# Side-chain replacements in a minibinder for a CIAO1 homolog

The target is the cytosolic iron-sulfur protein assembly protein CIAO1 homolog from Pentapetalae.

Target sequence: MENSDCEAQFAEGNIELKELQTLEGHTDRVWSVAWKPGSAAAPPTLSSCSGDKTIRIWQMNPSTGLFHCKEVLDETHTRTVRSCAWSPNGEFLATASFDATTAIWKQVGDEYEVVTTLEVLCY

Starting minibinder: GPTYPLFVFEFEGELLAEEAEGQDPLDMERAKAKLMAMAIRRQIREARERAYAMGLDPDRDDLRQ

In silico complex, binder last:
Amino acid sequence: MENSDCEAQFAEGNIELKELQTLEGHTDRVWSVAWKPGSAAAPPTLSSCSGDKTIRIWQMNPSTGLFHCKEVLDETHTRTVRSCAWSPNGEFLATASFDATTAIWKQVGDEYEVVTTLEVLCY
Amino acid sequence: GPTYPLFVFEFEGELLAEEAEGQDPLDMERAKAKLMAMAIRRQIREARERAYAMGLDPDRDDLRQ
Repeated sequence: MENSDCEAQFAEGNIELKELQTLEGHTDRVWSVAWKPGSAAAPPTLSSCSGDKTIRIWQMNPSTGLFHCKEVLDETHTRTVRSCAWSPNGEFLATASFDATTAIWKQVGDEYEVVTTLEVLCY
Repeated sequence: GPTYPLFVFEFEGELLAEEAEGQDPLDMERAKAKLMAMAIRRQIREARERAYAMGLDPDRDDLRQ
């Protein structure tokens, strides 16, 4: 069993997990999510990747505290997008797909653009 | 058509997110359970760090004898 058998005792403190929002839009299984690294002053931004061959970029509206789908990154991968990860400074997003590629995206203005595509190699 | 949701939660001022593995209610509950497990592991880690900062050894060996 991957969890500790004694975890119930550790929850004696006040662990309050508050549900904020359910984000909908993907039309097939979501395989991974990743928070964009950034300063506390920037709105929280989240990426999600899916079997619908897209990545969605979700961003909190600071005036409402609610997330919205800022962009759908499509027409790039031809198979399931299995994984997404941000560079440490948040400048780039990498998306790996069963189409044997990894796309590298960079934000240009208000949109993300593919700046390179790499063959996914198991070395 | 149908959608596959993401859940956004808040714990101690930190945002957490998790995908559902499928659309049925068990998959939704499993995603929420993963978020709870992440919160619990963080709490355990912080308790151990506080013990070390106070000079305690939460992993104890034997008696000194």

The structures and binding effects that follow, however plausible, are computed rather than measured.

## Trial 1: Y4R and L16Y

How would you evaluate Y4R with L16Y against the start, our first baseline: better, worse or equivalent?

Result: A far worse predicted binder. Loop residue Tyr4 makes a backbone hydrogen bond with target His26 and rests against target Thr27, Asp28 and Arg29. Leu16, in the second strand, only grazes the target. The variant cannot be placed reliably, so its contacts offer no explanation.

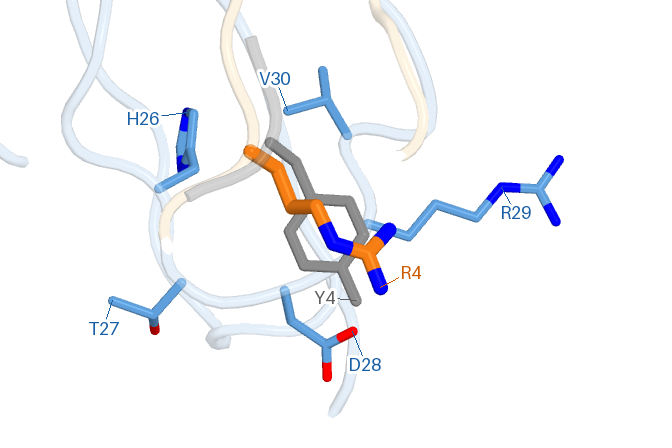
Y4R beside target His26 to Val30, with the old side chain gray, the new one orange and target residues blue. Throughout, dashed lines are the polar contacts of just the one model drawn; the text counts only contacts that most of the models share.

## Trial 2: F7L and I40R

Which bin takes F7L with I40R: stronger, weaker or no change?

Result: Stronger, by prediction, and this becomes the baseline. Leu7 keeps the first strand's contact with target Thr22. In the first helix, Ile40 lay against target Ile15, which Arg40 only brushes. Elsewhere, binder Phe11 reaches target Leu17 and binder Gln23 hydrogen-bonds to target Glu24, so the benefit may be indirect.

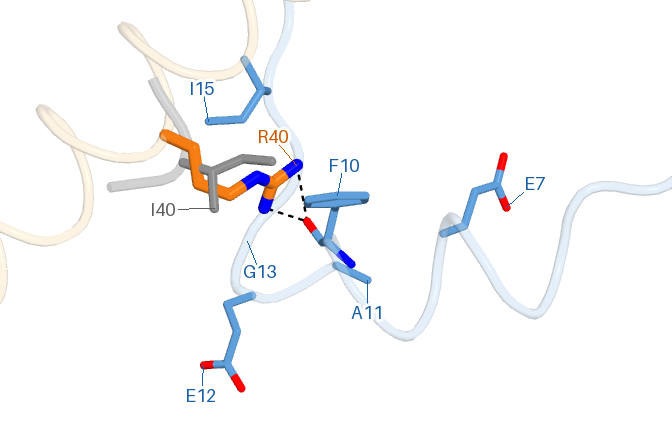
I40R near target Ala11, Glu12 and Ile15.

## Trial 3: A17F and R40A

Do A17F and R40A leave binding better or worse than the baseline?

Result: Far worse, as modelled, with no dependable bound structure. Ala17, in the second strand, nestles against target Trp35 and Leu46, where a phenyl ring may not fit. Removing Arg40 could also contribute.

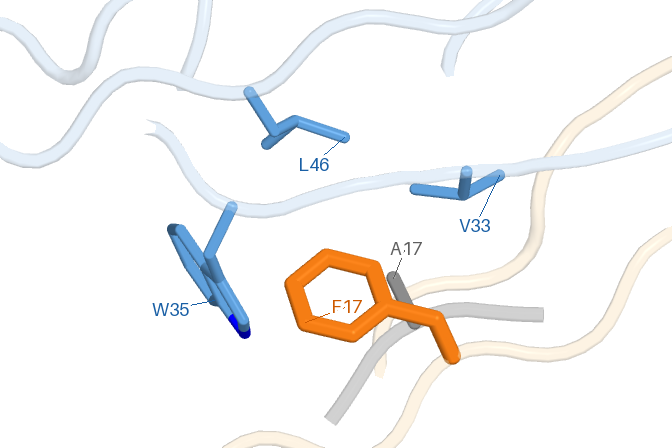
A17F with target Val33, Trp35 and Leu46.

## Trial 4: E19P and M36T

Is the variant with E19P and M36T a weaker or stronger partner?

Result: Stronger, the prediction suggests, and both replacements join the baseline. Pro19 meets target Val30 just as the second strand's glutamate did, while helical Thr36 keeps methionine's contact with target Ile15 but loses target Leu17. An uncharged ring may suit the nonpolar valine better, though neither replacement is tested alone.

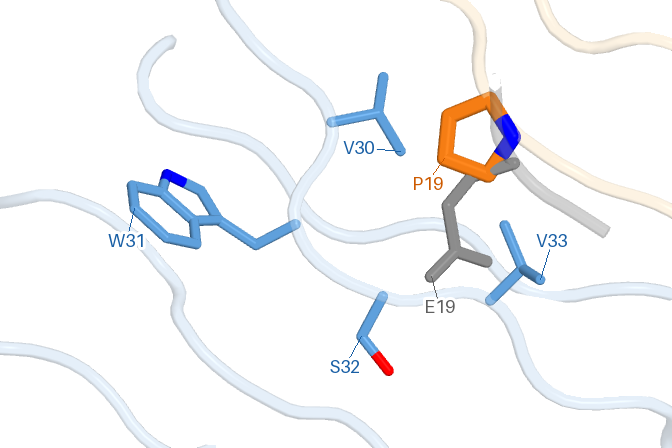
E19P beside target Val30 to Val33.

## Trial 5: P5K and L6F

How do you rate P5K with L6F: better, worse or equivalent?

Result: A far worse binder in the model. Leu6, in the first strand, sits among target Leu23, Val30, Val33, Ser48 and Trp58. Phe6 also reaches target Leu46, which binder Ala17 no longer touches, suggesting crowding. In the loop, Lys5 keeps proline's contact with target Thr22 and adds a salt bridge to target Glu24, without rescuing the pair.

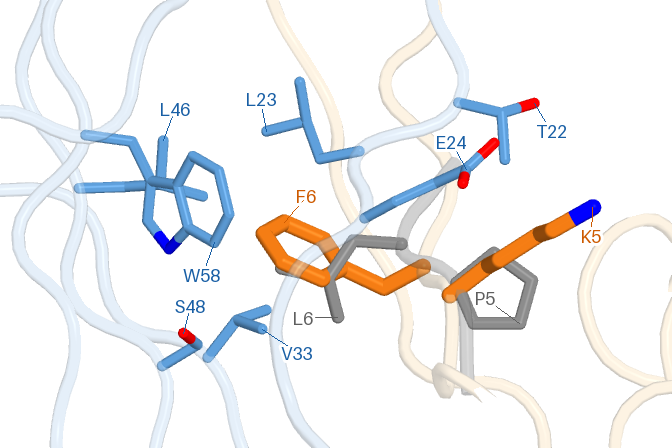
P5K and L6F with target Thr22, Glu24, Leu46 and Trp58.

## Trial 6: L7V and L63K

Where would you sort L7V with L63K: stronger, weaker or unchanged?

Result: Weaker predicted binding. Leu7 leans on target Thr22, whereas the shorter valine only skims target Gln21 and Thr22. Position 63, in the second helix, has no lasting target contact either way, so lost reach at position 7 seems the likelier cause.

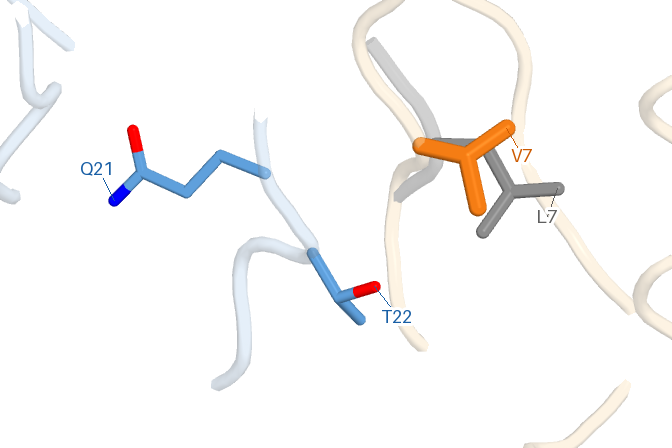
L7V beside target Gln21 and Thr22.

## Trial 7: F9Y and L16I

Would you expect better or worse binding from F9Y with L16I?

Result: Neither; computed binding is about equal, and the baseline stays. Either ring at first-strand position 9 lies along target Leu17, Lys18 and Glu19, so the hydroxyl apparently adds little. Ile16, like leucine, glances off target Leu17 and Trp35.

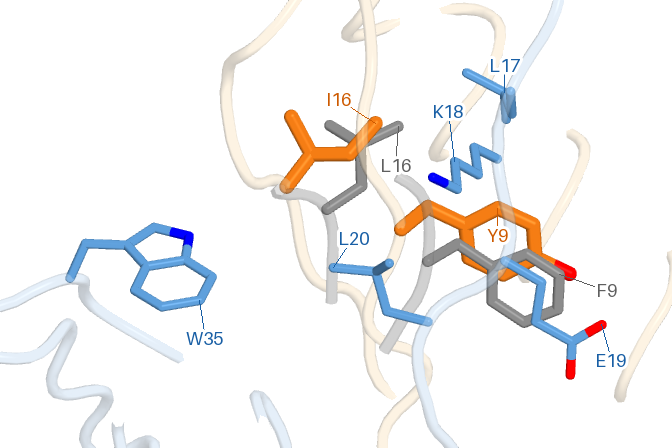
F9Y and L16I with target Leu17 to Leu20 and Trp35.

## Trial 8: L6F and Q65R

Does L6F with Q65R make a weaker or stronger partner?

Result: Much weaker, by prediction. Phe6 again picks up target Leu46 as binder Ala17 loses it, and here it also gives up target Val30. The binder's last residue holds no stable target contact before or after, which points suspicion at the ring.

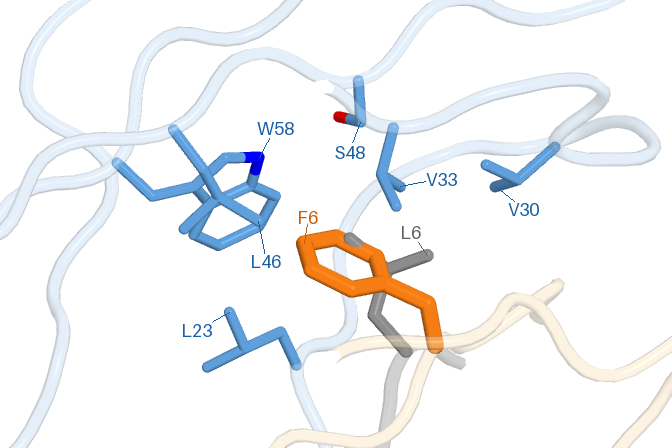
L6F among target Leu23, Val30, Leu46 and Trp58.

## Trial 9: Y4H and A47W

What is your verdict on Y4H with A47W: better, worse or equivalent?

Result: A worse binder, as computed. The smaller His4 retains target Thr27, Asp28 and Arg29 but loses target His26. In the first helix, Ala47 touches target Phe10, while bulky Trp47 meets target Cys6 instead. Either loss could matter.

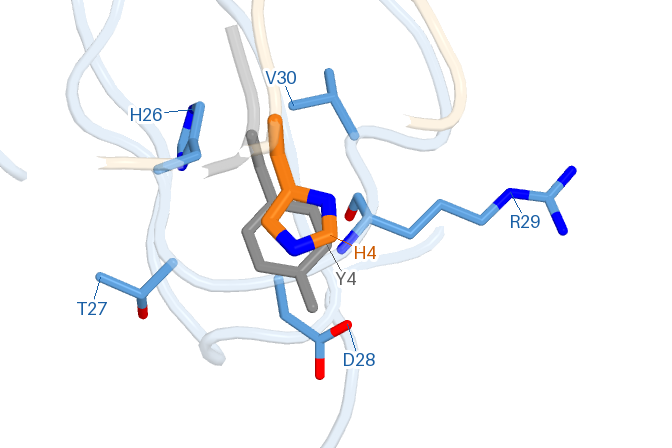
Y4H along target His26 to Val30.

## Trial 10: V8I and L63R

Does V8I with L63R belong under stronger, weaker or no change?

Result: Essentially no predicted change, so neither is kept. Like valine, first-strand Ile8 makes backbone hydrogen bonds with target Leu20 and Gln21 and touches target Leu23 and Phe67. It trades packing on target Trp35 for Gln21. Both beta-branched residues favor strands, which may explain the tie. Arg63 finds no steady partner on the target.

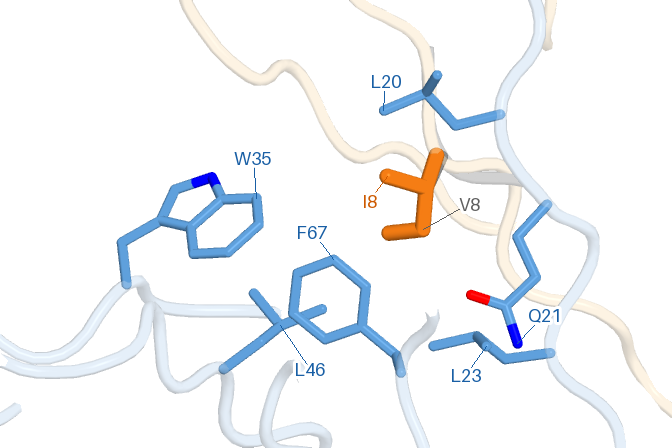
V8I among target Leu20, Gln21, Trp35 and Phe67.

## Trial 11: L7D and A39W

Can you tell whether L7D with A39W binds better or worse than the baseline?

Result: Far worse in the prediction, which yields no trustworthy arrangement. Aspartate puts a charge, and a poor strand former, where Leu7 meets target Thr22. Tryptophan adds great bulk where helical Ala39 lightly touches target Ile15 and Leu17. Either might disrupt the fit.

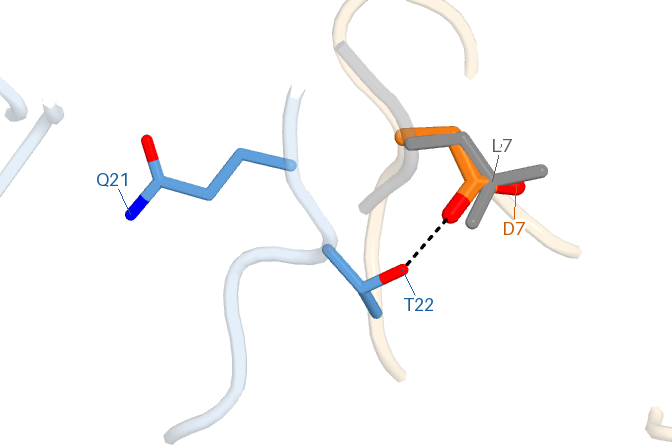
L7D near target Gln21 and Thr22.

## Trial 12: L56D and L63R

Is the variant with L56D and L63R weaker or stronger?

Result: Apparently neither, as modelled, and the baseline holds. Loop position 56 and helical position 63 make no persistent target contact, whether nonpolar or charged, which probably explains the indifference.

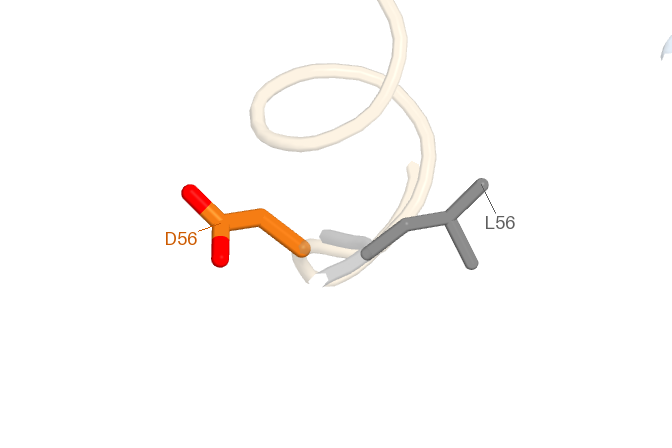
L56D, with the old binder overlaid on the new pose and no target residue near enough to draw.

## Trial 13: P2K and L6F

How would you judge P2K with L6F: better, worse or equivalent?

Result: A far worse predicted binder. Loop residue Pro2 rests on target Glu24 and Gly25, while Lys2 merely brushes target His26 and Thr27. Phe6 again trades target Val30 for Leu46 at binder Ala17's expense, and a new salt bridge from binder Glu21 to target Arg29 does not compensate. Large losses with three different companions strongly implicate L6F, although it is never tested alone.

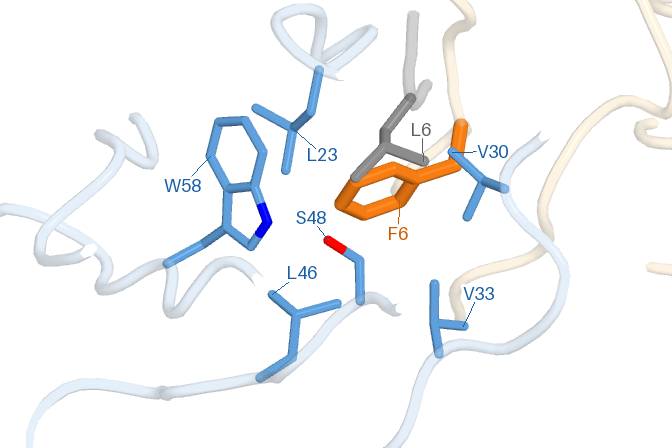
L6F with target Val30, Val33, Leu46 and Ser48.

## Trial 14: R50K and M54Q

Which bin fits R50K with M54Q: stronger, weaker or no change?

Result: About the same computed binding, and neither is carried forward. These first-helix positions do not engage the target consistently, before or after. Binder Leu15 gains target Met60 and binder Pro5 loses target Thr22, with no evident net effect.

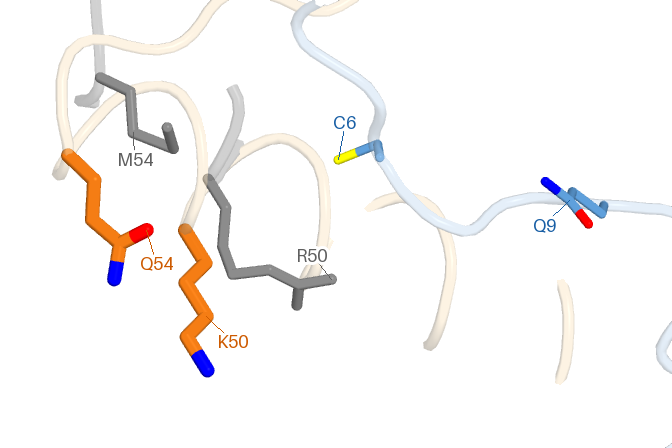
R50K and M54Q with target Cys6 and Gln9.

## Trial 15: L7F and A39L

Do L7F and A39L leave binding better or worse than the baseline?

Result: Better, by prediction, making this the baseline. Phe7, the starting residue, touches target Thr22 as leucine did. Leu39 settles against target Ile15, which alanine scarcely reached. Along the same helix, binder Met28 gains target Glu19, and binder Lys32 and Leu35 gain target Leu17, although binder Leu6 loses target Val30. A more snugly seated helix is plausible, but the credit belongs to the pair.

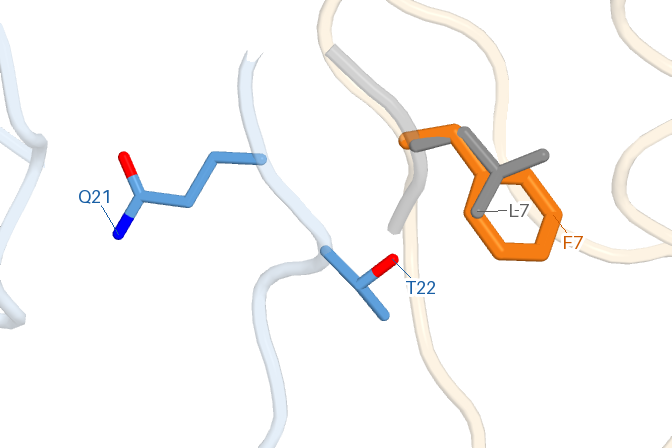
L7F beside target Gln21 and Thr22.

## Trial 16: T3D and L16T

Is the variant with T3D and L16T a weaker or stronger partner?

Result: Weaker, the model suggests. Loop residue Thr3 hardly touches the target. Asp3 hydrogen-bonds to the backbone of target Gly25 but brings its negative charge close to target Glu24, and repulsion may outweigh the bond. Thr16 stays as marginal as leucine, while binder Leu35 loses target Leu17, another possible cost.

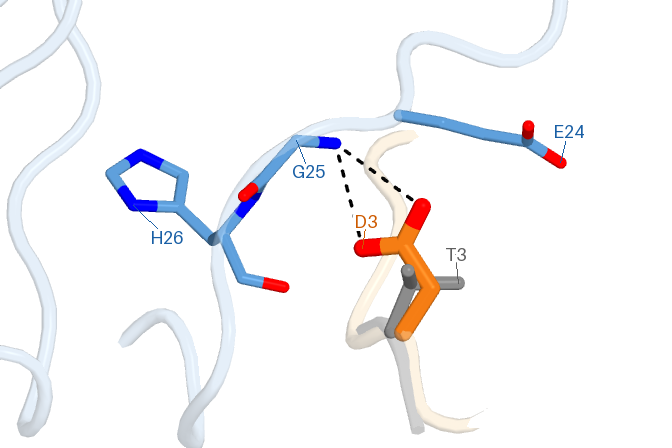
T3D near target Glu24, Gly25 and His26.

## Trial 17: L39F and R40V

How would you evaluate L39F with R40V: better, worse or equivalent?

Result: A worse predicted binder, so the baseline stands. Phe39 still contacts target Ile15, but Val40 meets target Glu12, giving up the packing on Ile15 that Arg40 makes in this baseline. That shift, the lost positive charge or the larger ring could be responsible.

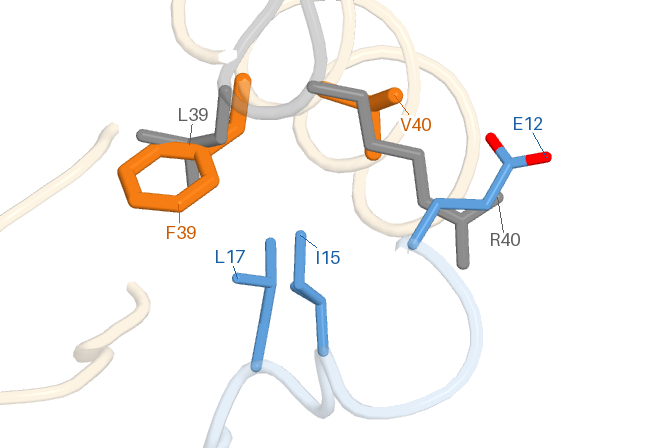
L39F and R40V with target Glu12, Ile15 and Leu17.

## The design as a whole

The overall best comes from trial 15. It differs from the start by E19P, M36T, A39L and I40R, and is predicted to bind far better, with a confidently modelled interface.

Its sequence: GPTYPLFVFEFEGELLAEPAEGQDPLDMERAKAKLTAMLRRRQIREARERAYAMGLDPDRDDLRQ

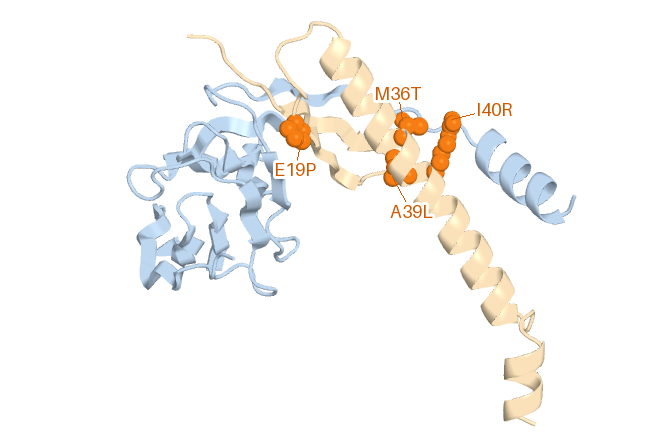
The whole complex, with the target pale blue, the binder pale orange and the side chains of E19P, M36T, A39L and I40R as orange spheres.

## What this target wants

The predictions favor a binder that pairs with the target's backbone through positions 4, 6, 8 and 10. They prefer tyrosine at 4 and leucine at 6, and accept phenylalanine or leucine at 7, valine or isoleucine at 8, and phenylalanine or tyrosine at 9. In the second strand, compact Ala17 and Pro19 meet the nonpolar surface of target Val30, Val33, Trp35 and Leu46. The helix covers target Ile15 with Thr36, a mid-sized aliphatic Leu39 and the long side chains of Arg40 and Gln43.

They argue most clearly against phenylalanine at 6. Less certainly, since replacements come in pairs, they discourage large aromatics at 17, 39 and 47, short or acidic residues at 7, and negative charge beside target Glu24. Replacements at binder positions 50, 54, 56 and 63 are expected to matter little.